The binder, a nanobody, covers a surface of a viral distal tail protein made mostly of strands and their adjoining loops, with a little helix at one edge. All structures and outcomes described here come from computation, and none from binding measurements.

Target sequence: MKVTEPTDTINATAGATFAYNGEARLVHNAETIIDYTGWGIACHIRDHRGKLLSEVTCAWLDATRGLFTLTVAKADTVAWQPGRYYTDIQFTTPDGSVSVNTPPTTVIVRAGITHDV

Starting nanobody: QVQLQESGGGLVQAGGSLRLSCAASERPVSDYNVGWFRQAPGREREFLAQIAAVNGEAYYAESVKDRTTISRDNAKNTVYLEMNNLNADDTGIYFCAAARVFYPGKEEYFSYWGQGTQVTVSS

The predicted pose of the binder on its target:
């Protein structure tokens, strides 16, 4: 898994589609995993107290290459209150025996200026 | 808060086919990973197929993959399950379910469930 820079900040706008594409490159026993066929992906966005802001919709764009997408539709982000939130991605092996969480990333939510399109 | 409603069940002859519909409301069905499960009386619920959010990639239980097709029609906000060459072991209640988590076949990760539709396969 490649994590963004040390500041690890995603800027989001309430009322806009939240969309992020990524590439998983987990390392286990010095081997890089490329093919994620059958692996699970889960992603939550929460505030500092652990209250859920959103459960993110997760899907593989191409599991054989570790390419995934994370989305929250604008119909759901319209309810997001501006503020600082945190997220990570949990990947789980096909047999369920191992789960790996990415390092946390900060999500800064701001109000939109252009509304209602 | 997607809401799901299955339809298309009923009595089917052995060797025949079924086509079930899972109509979604309140949210676009393409925003979710959608799966079909079934349950025979006295048995655990069994995963059949799943269609992924967004790109619509299909995943199948090995036991049924050669005779099963899952598809999605975004204009009708509906996911379909088609299964051919039915036999008595296919009798049961068929459920559709939706999840934001992607994890094929793991029913505990599906948060939104339909009421189910009965399929009965006769000789």
């Amino acid at each position: 898994m490649k994590v963004t820079e040390p500041t690890d900040t995603i800027n989001a706008t309430a009322g806009a589609t939240f969309a992020y594409n990524g590439e998983a490159r987990l390392v286990h026993n010095a081997e890089t995993i490329i093919d994620y066929t059958g692996w699970g992906i889960a992603c939550h966005i929460r505030d500092h107290r652990g209250k859920l802001l959103s459960e993110v919709t997760c899907a593989w764009l191409d599991a054989t290459r570790g390419l995934f997408t994370l989305t929250v539709a604008k119909a759901d982000t319209v309810a997001w209150q501006p503020g600082r939130y945190y997220t990570d991605i949990q990947f789980t092996t096909p047999d369920g025996s191992v789960s790996v969480n990415t390092p946390p990333t900060t999500v800064i939510v701001r109000a939109g200026i252009t509304h209602d399109v | 808060q997607v809401q799901l409603q299955e339809s298309g069940g009923g009595l089917v002859q052995a060797g025949g086919s079924l086509r079930l519909s899972c109509a979604a409301s309140e949210r676009p069905v393409s925003d979710y990973n959608v799966g079909w499960f079934r349950q025979a009386p006295g048995r655990e619920r069994e995963f059949l197929a799943q269609i992924a959010a967004v790109n619509g990639e299909a995943y199948y239980a090995e036991s049924v993959k050669d005779r099963t097709t899952i598809s999605r029609d975004n204009a009708k906000n509906t996911v379909y399950l088609e299964m051919n060459n039915l036999n008595a072991d296919d009798t049961g209640i068929y459920f559709c379910a939706a999840a934001r988590v992607f994890y094929p076949g793991k029913e505990e990760y599906f948060s939104y469930w339909g009421q189910g539709t009965q399929v009965t396969v006769s000789s």

Residues are numbered sequentially along each chain, not by an antibody scheme. Every mutation is in the binder, and each variant is compared with the parent sequence, meaning the best design up to that point.

## Variant 1: D31M

Problem: What does D31M, in CDR1, do to predicted affinity?

Solution: Predicted affinity decreases. In the parent sequence, the backbone of binder Asp31 hydrogen-bonds to target Thr57. With methionine, the complex cannot be modelled reliably. Any side chain could keep a backbone bond in principle, so the trouble may lie in accommodating a long, nonpolar one.

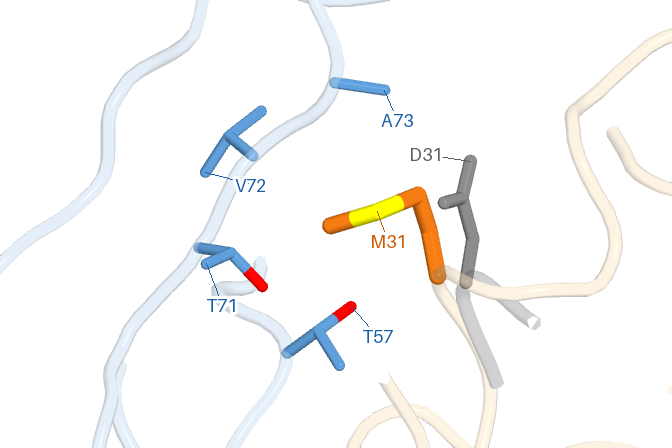
D31M beside target Thr57, Thr71, Val72 and Ala73, with the old side chain gray, the new one orange and the target's residues blue. These views use one predicted model apiece and draw its polar contacts as dashes; the text follows the consensus of the predictions, so the two can differ.

## Variant 2: A53L

Problem: How does the design respond to A53L in CDR2?

Solution: Predicted affinity falls sharply. Binder Ala53 only grazes target Thr57 and Ala59, and the leucine variant has no dependable placement on the target. A light contact need not mean spare room: leucine probably crowds a space that suits a methyl group.

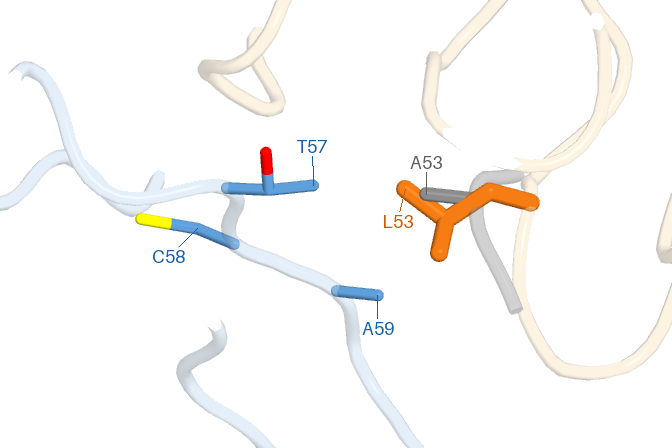
A53L with target Thr57, Cys58 and Ala59.

## Variant 3: S111K

Problem: What follows from S111K in CDR3?

Solution: Predicted affinity rises. Binder Ser111 makes no lasting contact with the target, whereas Lys111 forms a salt bridge with target Glu55. Lysine's length and positive charge appear to bring this acidic residue within reach. S111K joins the parent sequence.

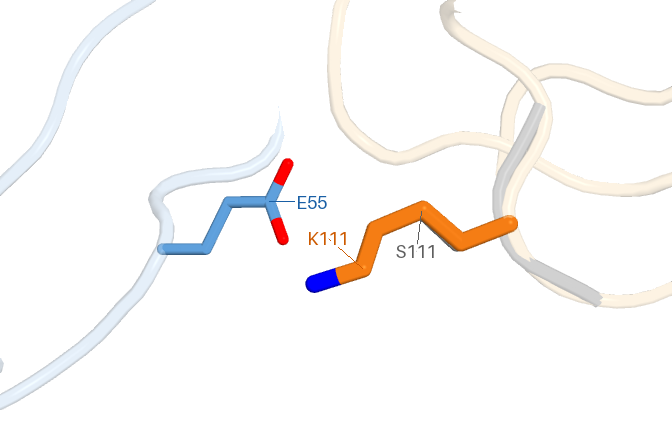
S111K with target Glu55.

## Variant 4: N33L and V101L

Problem: What happens when N33L in CDR1 is paired with V101L in CDR3?

Solution: There is a large decrease in predicted affinity. In the parent sequence, binder Asn33 hydrogen-bonds to the backbone of target Cys58, and binder Val101 rests against target Ala42. The variant's binding mode is too uncertain to read. Leucine cannot supply the side-chain hydrogen bond at 33 and adds bulk at 101, so either mutation, or both, could be responsible.

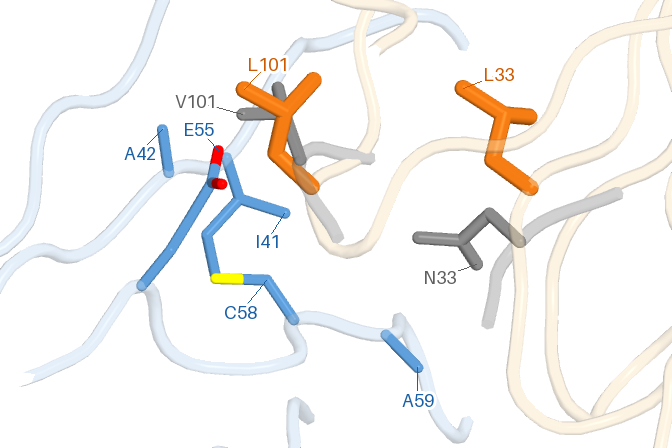
N33L and V101L with target Ile41, Ala42, Glu55, Cys58 and Ala59.

## Variant 5: N33Q and R100K

Problem: How does the combination of N33Q in CDR1 and R100K in CDR3 fare?

Solution: Predicted affinity increases. Binder Gln33 retains an amide and the hydrogen bond to the backbone of target Cys58. Like the arginine before it, binder Lys100 lies along target Glu55 and Thr57, pairs backbone to backbone with Cys58 and forms a salt bridge with Asp76. It gives up a hydrogen bond to Thr57 and gains contact with Val56.

Elsewhere, binder Arg27, Val54 and Lys111 settle against target Ala75, Ala59 and Glu55 respectively, while binder Phe102 loses touch with Ala59. This suggests a small resettling of the interface, though this variant cannot divide the credit between the mutations. Both are carried forward.

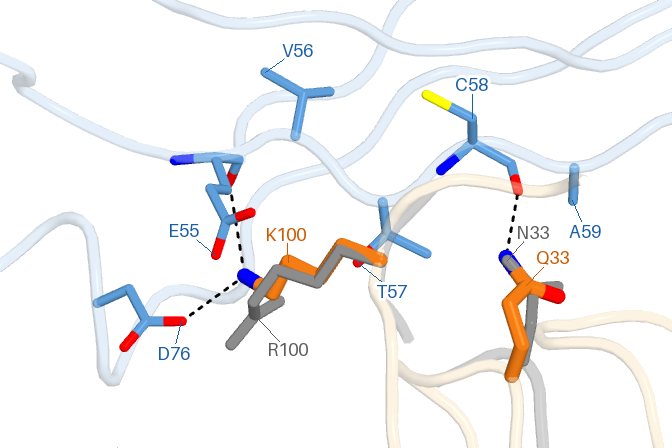
N33Q and R100K with target Glu55, Val56, Thr57, Cys58, Ala59 and Asp76.

## Variant 6: D31G

Problem: What is the effect of removing a CDR1 side chain with D31G?

Solution: Predicted affinity is essentially unchanged. Binder Gly31 makes the same backbone hydrogen bond to target Thr57, which suggests that the aspartate side chain contributes little. The parent sequence keeps Asp31.

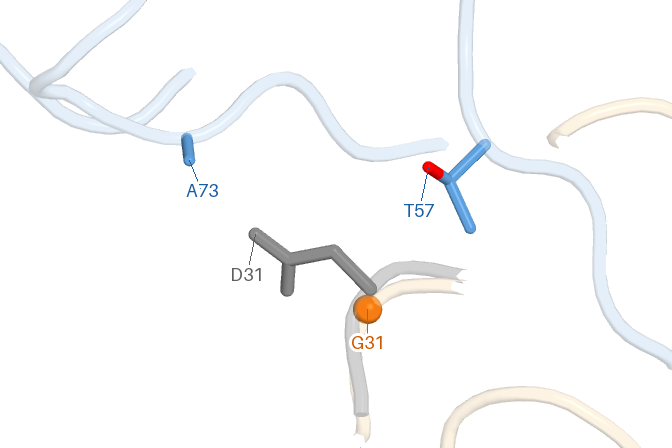
D31G with target Thr57 and Ala73.

## Variant 7: K100R

Problem: What happens if K100R restores arginine while binder Gln33 stays?

Solution: Predicted affinity falls steeply. Binder Arg100 keeps lysine's contacts with target Glu55, Val56, Thr57, Cys58 and Asp76, and even regains the hydrogen bond to Thr57. The contacts therefore do not explain the loss. The comparison does show that the predictions prefer lysine when glutamine occupies position 33, so Lys100 stays.

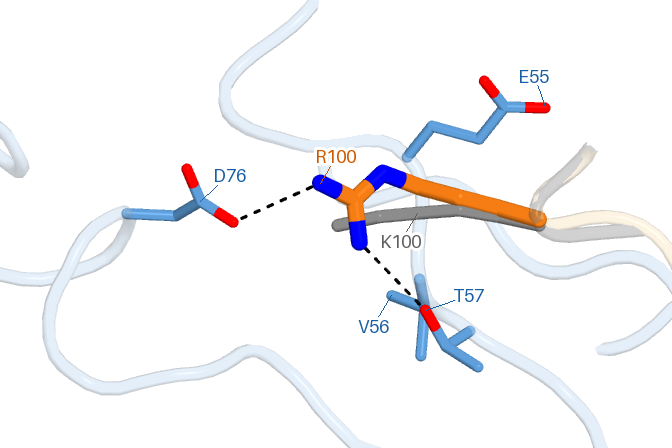
K100R with target Glu55, Val56, Thr57 and Asp76.

## Variant 8: V54Y

Problem: How does V54Y in CDR2 change the prediction?

Solution: Predicted affinity decreases. Binder Val54 sits against target Ala59 and Thr69, while tyrosine lies against Thr57 and Thr71 instead. Binder Asn55 also loses its hydrogen bond to the backbone of target Trp60, and binder Arg27 its contact with target Ala75. The ring seems too large for valine's niche and may displace the neighbouring loop residues.

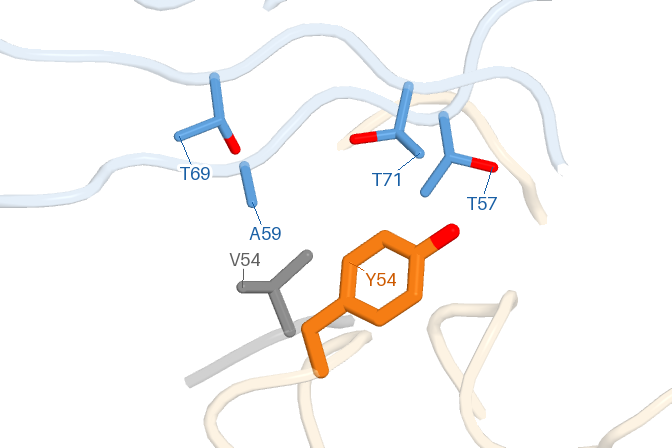
V54Y with target Thr57, Ala59, Thr69 and Thr71.

## Variant 9: R27F and F102I

Problem: What comes of making R27F in CDR1 together with F102I in CDR3?

Solution: Predicted affinity falls by a wide margin. In the parent sequence, binder Arg27 touches target Ala75 and forms a salt bridge with Asp76. Binder Phe102 pairs its backbone with target Ile41 and leans on Cys58 and Trp60. No trustworthy arrangement emerges for the variant. Losing the charge at 27 and the flat ring at 102 could each be costly, but their effects cannot be separated here.

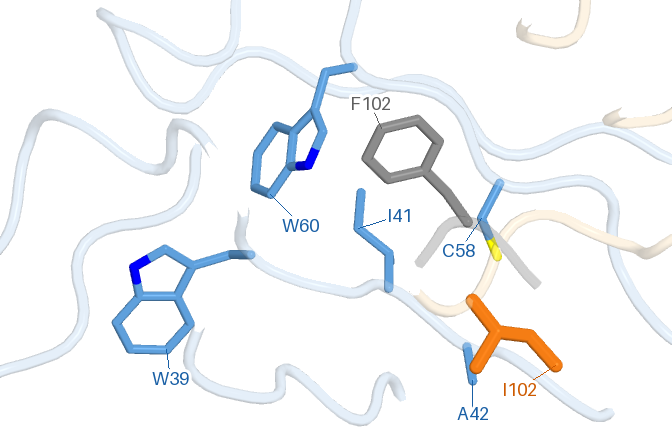
F102I with target Trp39, Ile41, Ala42, Cys58 and Trp60, shown with the variant superimposed on the earlier design's pose.

## Variant 10: P28S

Problem: Does P28S in CDR1 alter predicted affinity?

Solution: Predicted affinity rises. Neither proline nor serine at this binder position contacts the target consistently, so direct contacts offer no explanation. One possibility is that removing proline's backbone constraint lets CDR1 sit more comfortably. Ser28 becomes part of the parent sequence.

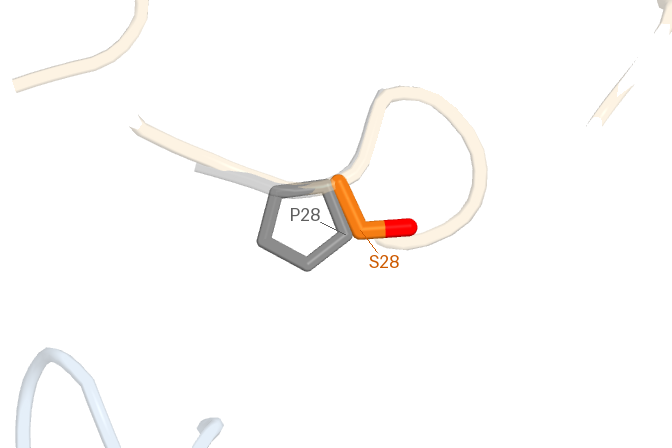
P28S, with no target residue near enough to be drawn.

## Variant 11: K100I and V101F

Problem: What do the adjacent CDR3 mutations K100I and V101F do together?

Solution: Predicted affinity decreases greatly. Binder Ile100 keeps the contacts with target Glu55, Val56 and Thr57 and the backbone pairing with Cys58, but has no charge for the salt bridge with Asp76. Binder Phe101 extends beyond target Ala42 to Cys43, His44 and Glu55, while binder Tyr103 no longer rests on target Pro94. The broader contact at 101 comes with no net gain. The lost salt bridge and a loop shifted by the ring are both plausible causes.

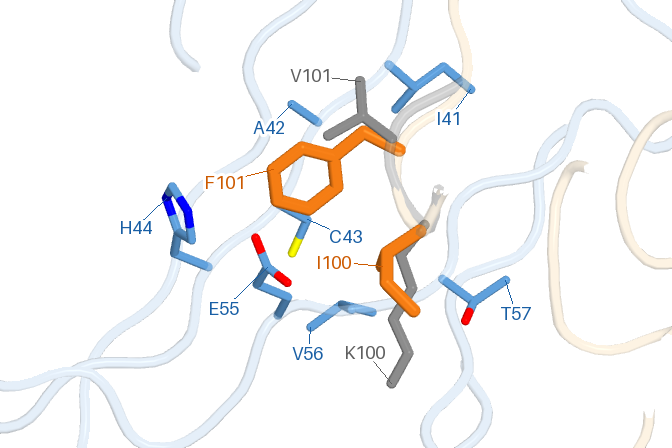
K100I and V101F with target Ile41, Ala42, Cys43, His44, Glu55, Val56 and Thr57.

## Variant 12: F102Y

Problem: What does adding a hydroxyl through F102Y do in CDR3?

Solution: Predicted affinity holds about level. Binder Tyr102 preserves the backbone bond with target Ile41 and the contacts with Cys58 and Trp60, and binder Arg27 gains close contact with target Asp76. The shared aromatic ring appears to do the work, with no evident benefit from the hydroxyl. Phe102 is retained.

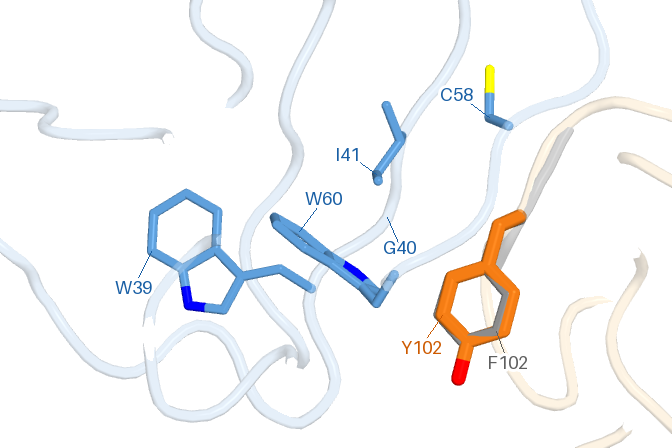
F102Y with target Trp39, Gly40, Ile41, Cys58 and Trp60.

## Variant 13: R27M

Problem: How does the design fare with R27M in CDR1?

Solution: Predicted affinity falls. Binder Arg27 reaches the target's helix, touching Ala75 and forming a salt bridge with Asp76, whereas Met27 finds no stable partner. Methionine is also long and flexible, so the positive charge is probably what holds this side chain to the target.

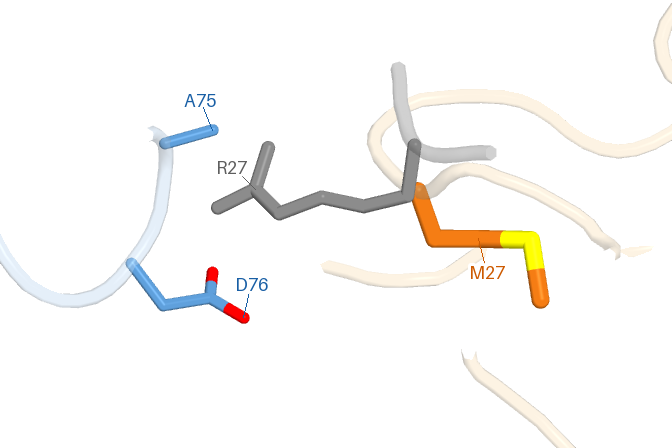
R27M with target Ala75 and Asp76.

## Variant 14: K111Y

Problem: What is the result of K111Y in CDR3?

Solution: The mutation brings a decrease in predicted affinity. Binder Tyr111 still touches target Glu55 but cannot form lysine's salt bridge. Since lysine also outperforms serine here, charge pairing seems to matter more than contact alone.

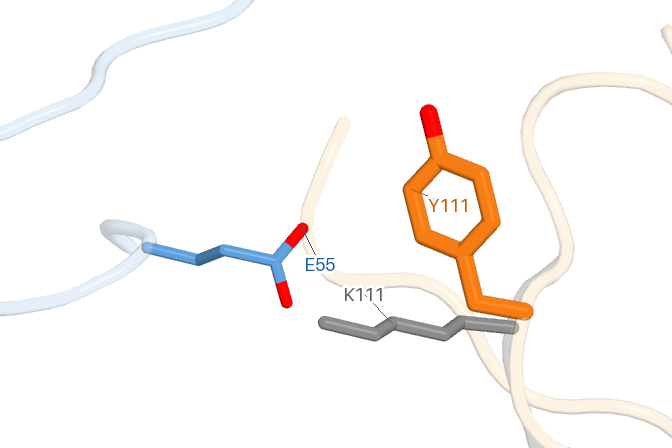
K111Y with target Glu55.

## Variant 15: D31L

Problem: What does D31L do in CDR1?

Solution: Predicted affinity falls. Binder Leu31 keeps the backbone hydrogen bond to target Thr57, but binder Phe102 loses contact with target Cys58. Together with the methionine result, this suggests that a bulky nonpolar side chain here unsettles the wider interface.

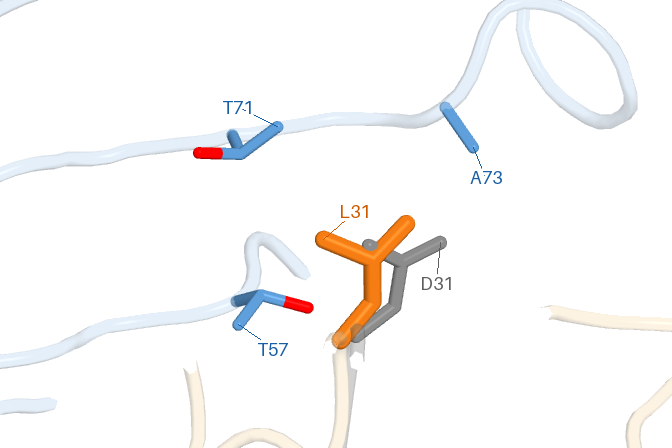
D31L with target Thr57, Thr71 and Ala73.

## Variant 16: D31N

Problem: How does D31N, which swaps an acid for an amide, affect the design?

Solution: Predicted affinity stays much the same. Binder Asn31 keeps the backbone hydrogen bond to target Thr57. As with glycine, the negative charge appears dispensable. Asp31 remains in the parent sequence.

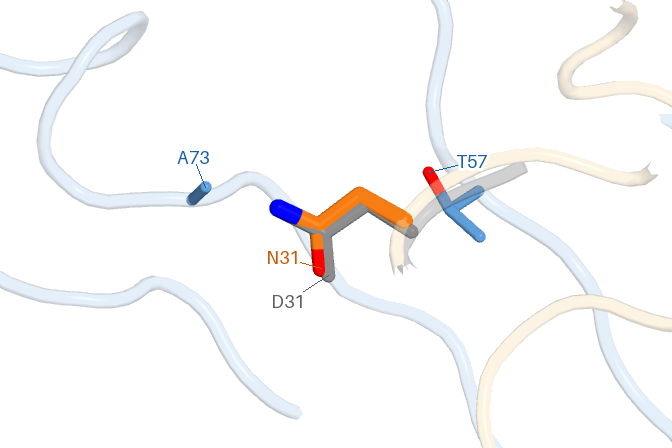
D31N with target Thr57 and Ala73.

## What the target wants

The best design overall carries P28S, N33Q, R100K and S111K. Its predicted affinity is far higher than that of the starting nanobody, and its interface is modelled with confidence.

Final sequence: QVQLQESGGGLVQAGGSLRLSCAASERSVSDYQVGWFRQAPGREREFLAQIAAVNGEAYYAESVKDRTTISRDNAKNTVYLEMNNLNADDTGIYFCAAAKVFYPGKEEYFKYWGQGTQVTVSS

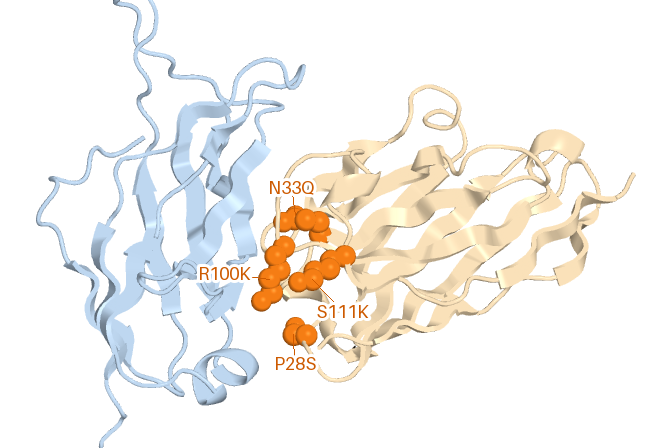
The whole final complex, with the target pale blue, the binder pale orange and the side chains that differ from the start as orange spheres.

The predictions favor a binder that meets the target's acidic residues with positive charge: Arg27 and Lys100 for target Asp76, and Lys111 for target Glu55. At binder position 100, lysine is preferred to arginine, at least alongside Gln33.

The modelled interface also relies on the target's exposed backbone. Binder Gln33 and Lys100 bond to that of Cys58, Asn55 to that of Trp60, and Phe102 to that of Ile41. Binder Tyr103, never varied, lies against target Gly40, Thr92 and Pro94 and bonds to the backbone of Thr93, Pro94 and Gly96. Phenylalanine and tyrosine serve about equally at binder position 102.

Elsewhere in the binder, the predictions favor compact side chains: alanine at 53, valine at 54, and aspartate, asparagine or glycine at 31. Serine is preferred to proline at 28. Valine at 101 and an amide at 33 are the cautious choices, although their replacements were tested only in pairs. The changes to avoid are added nonpolar or aromatic bulk at 31, 53 and 54, and loss of the positive charges that face target Glu55 and Asp76.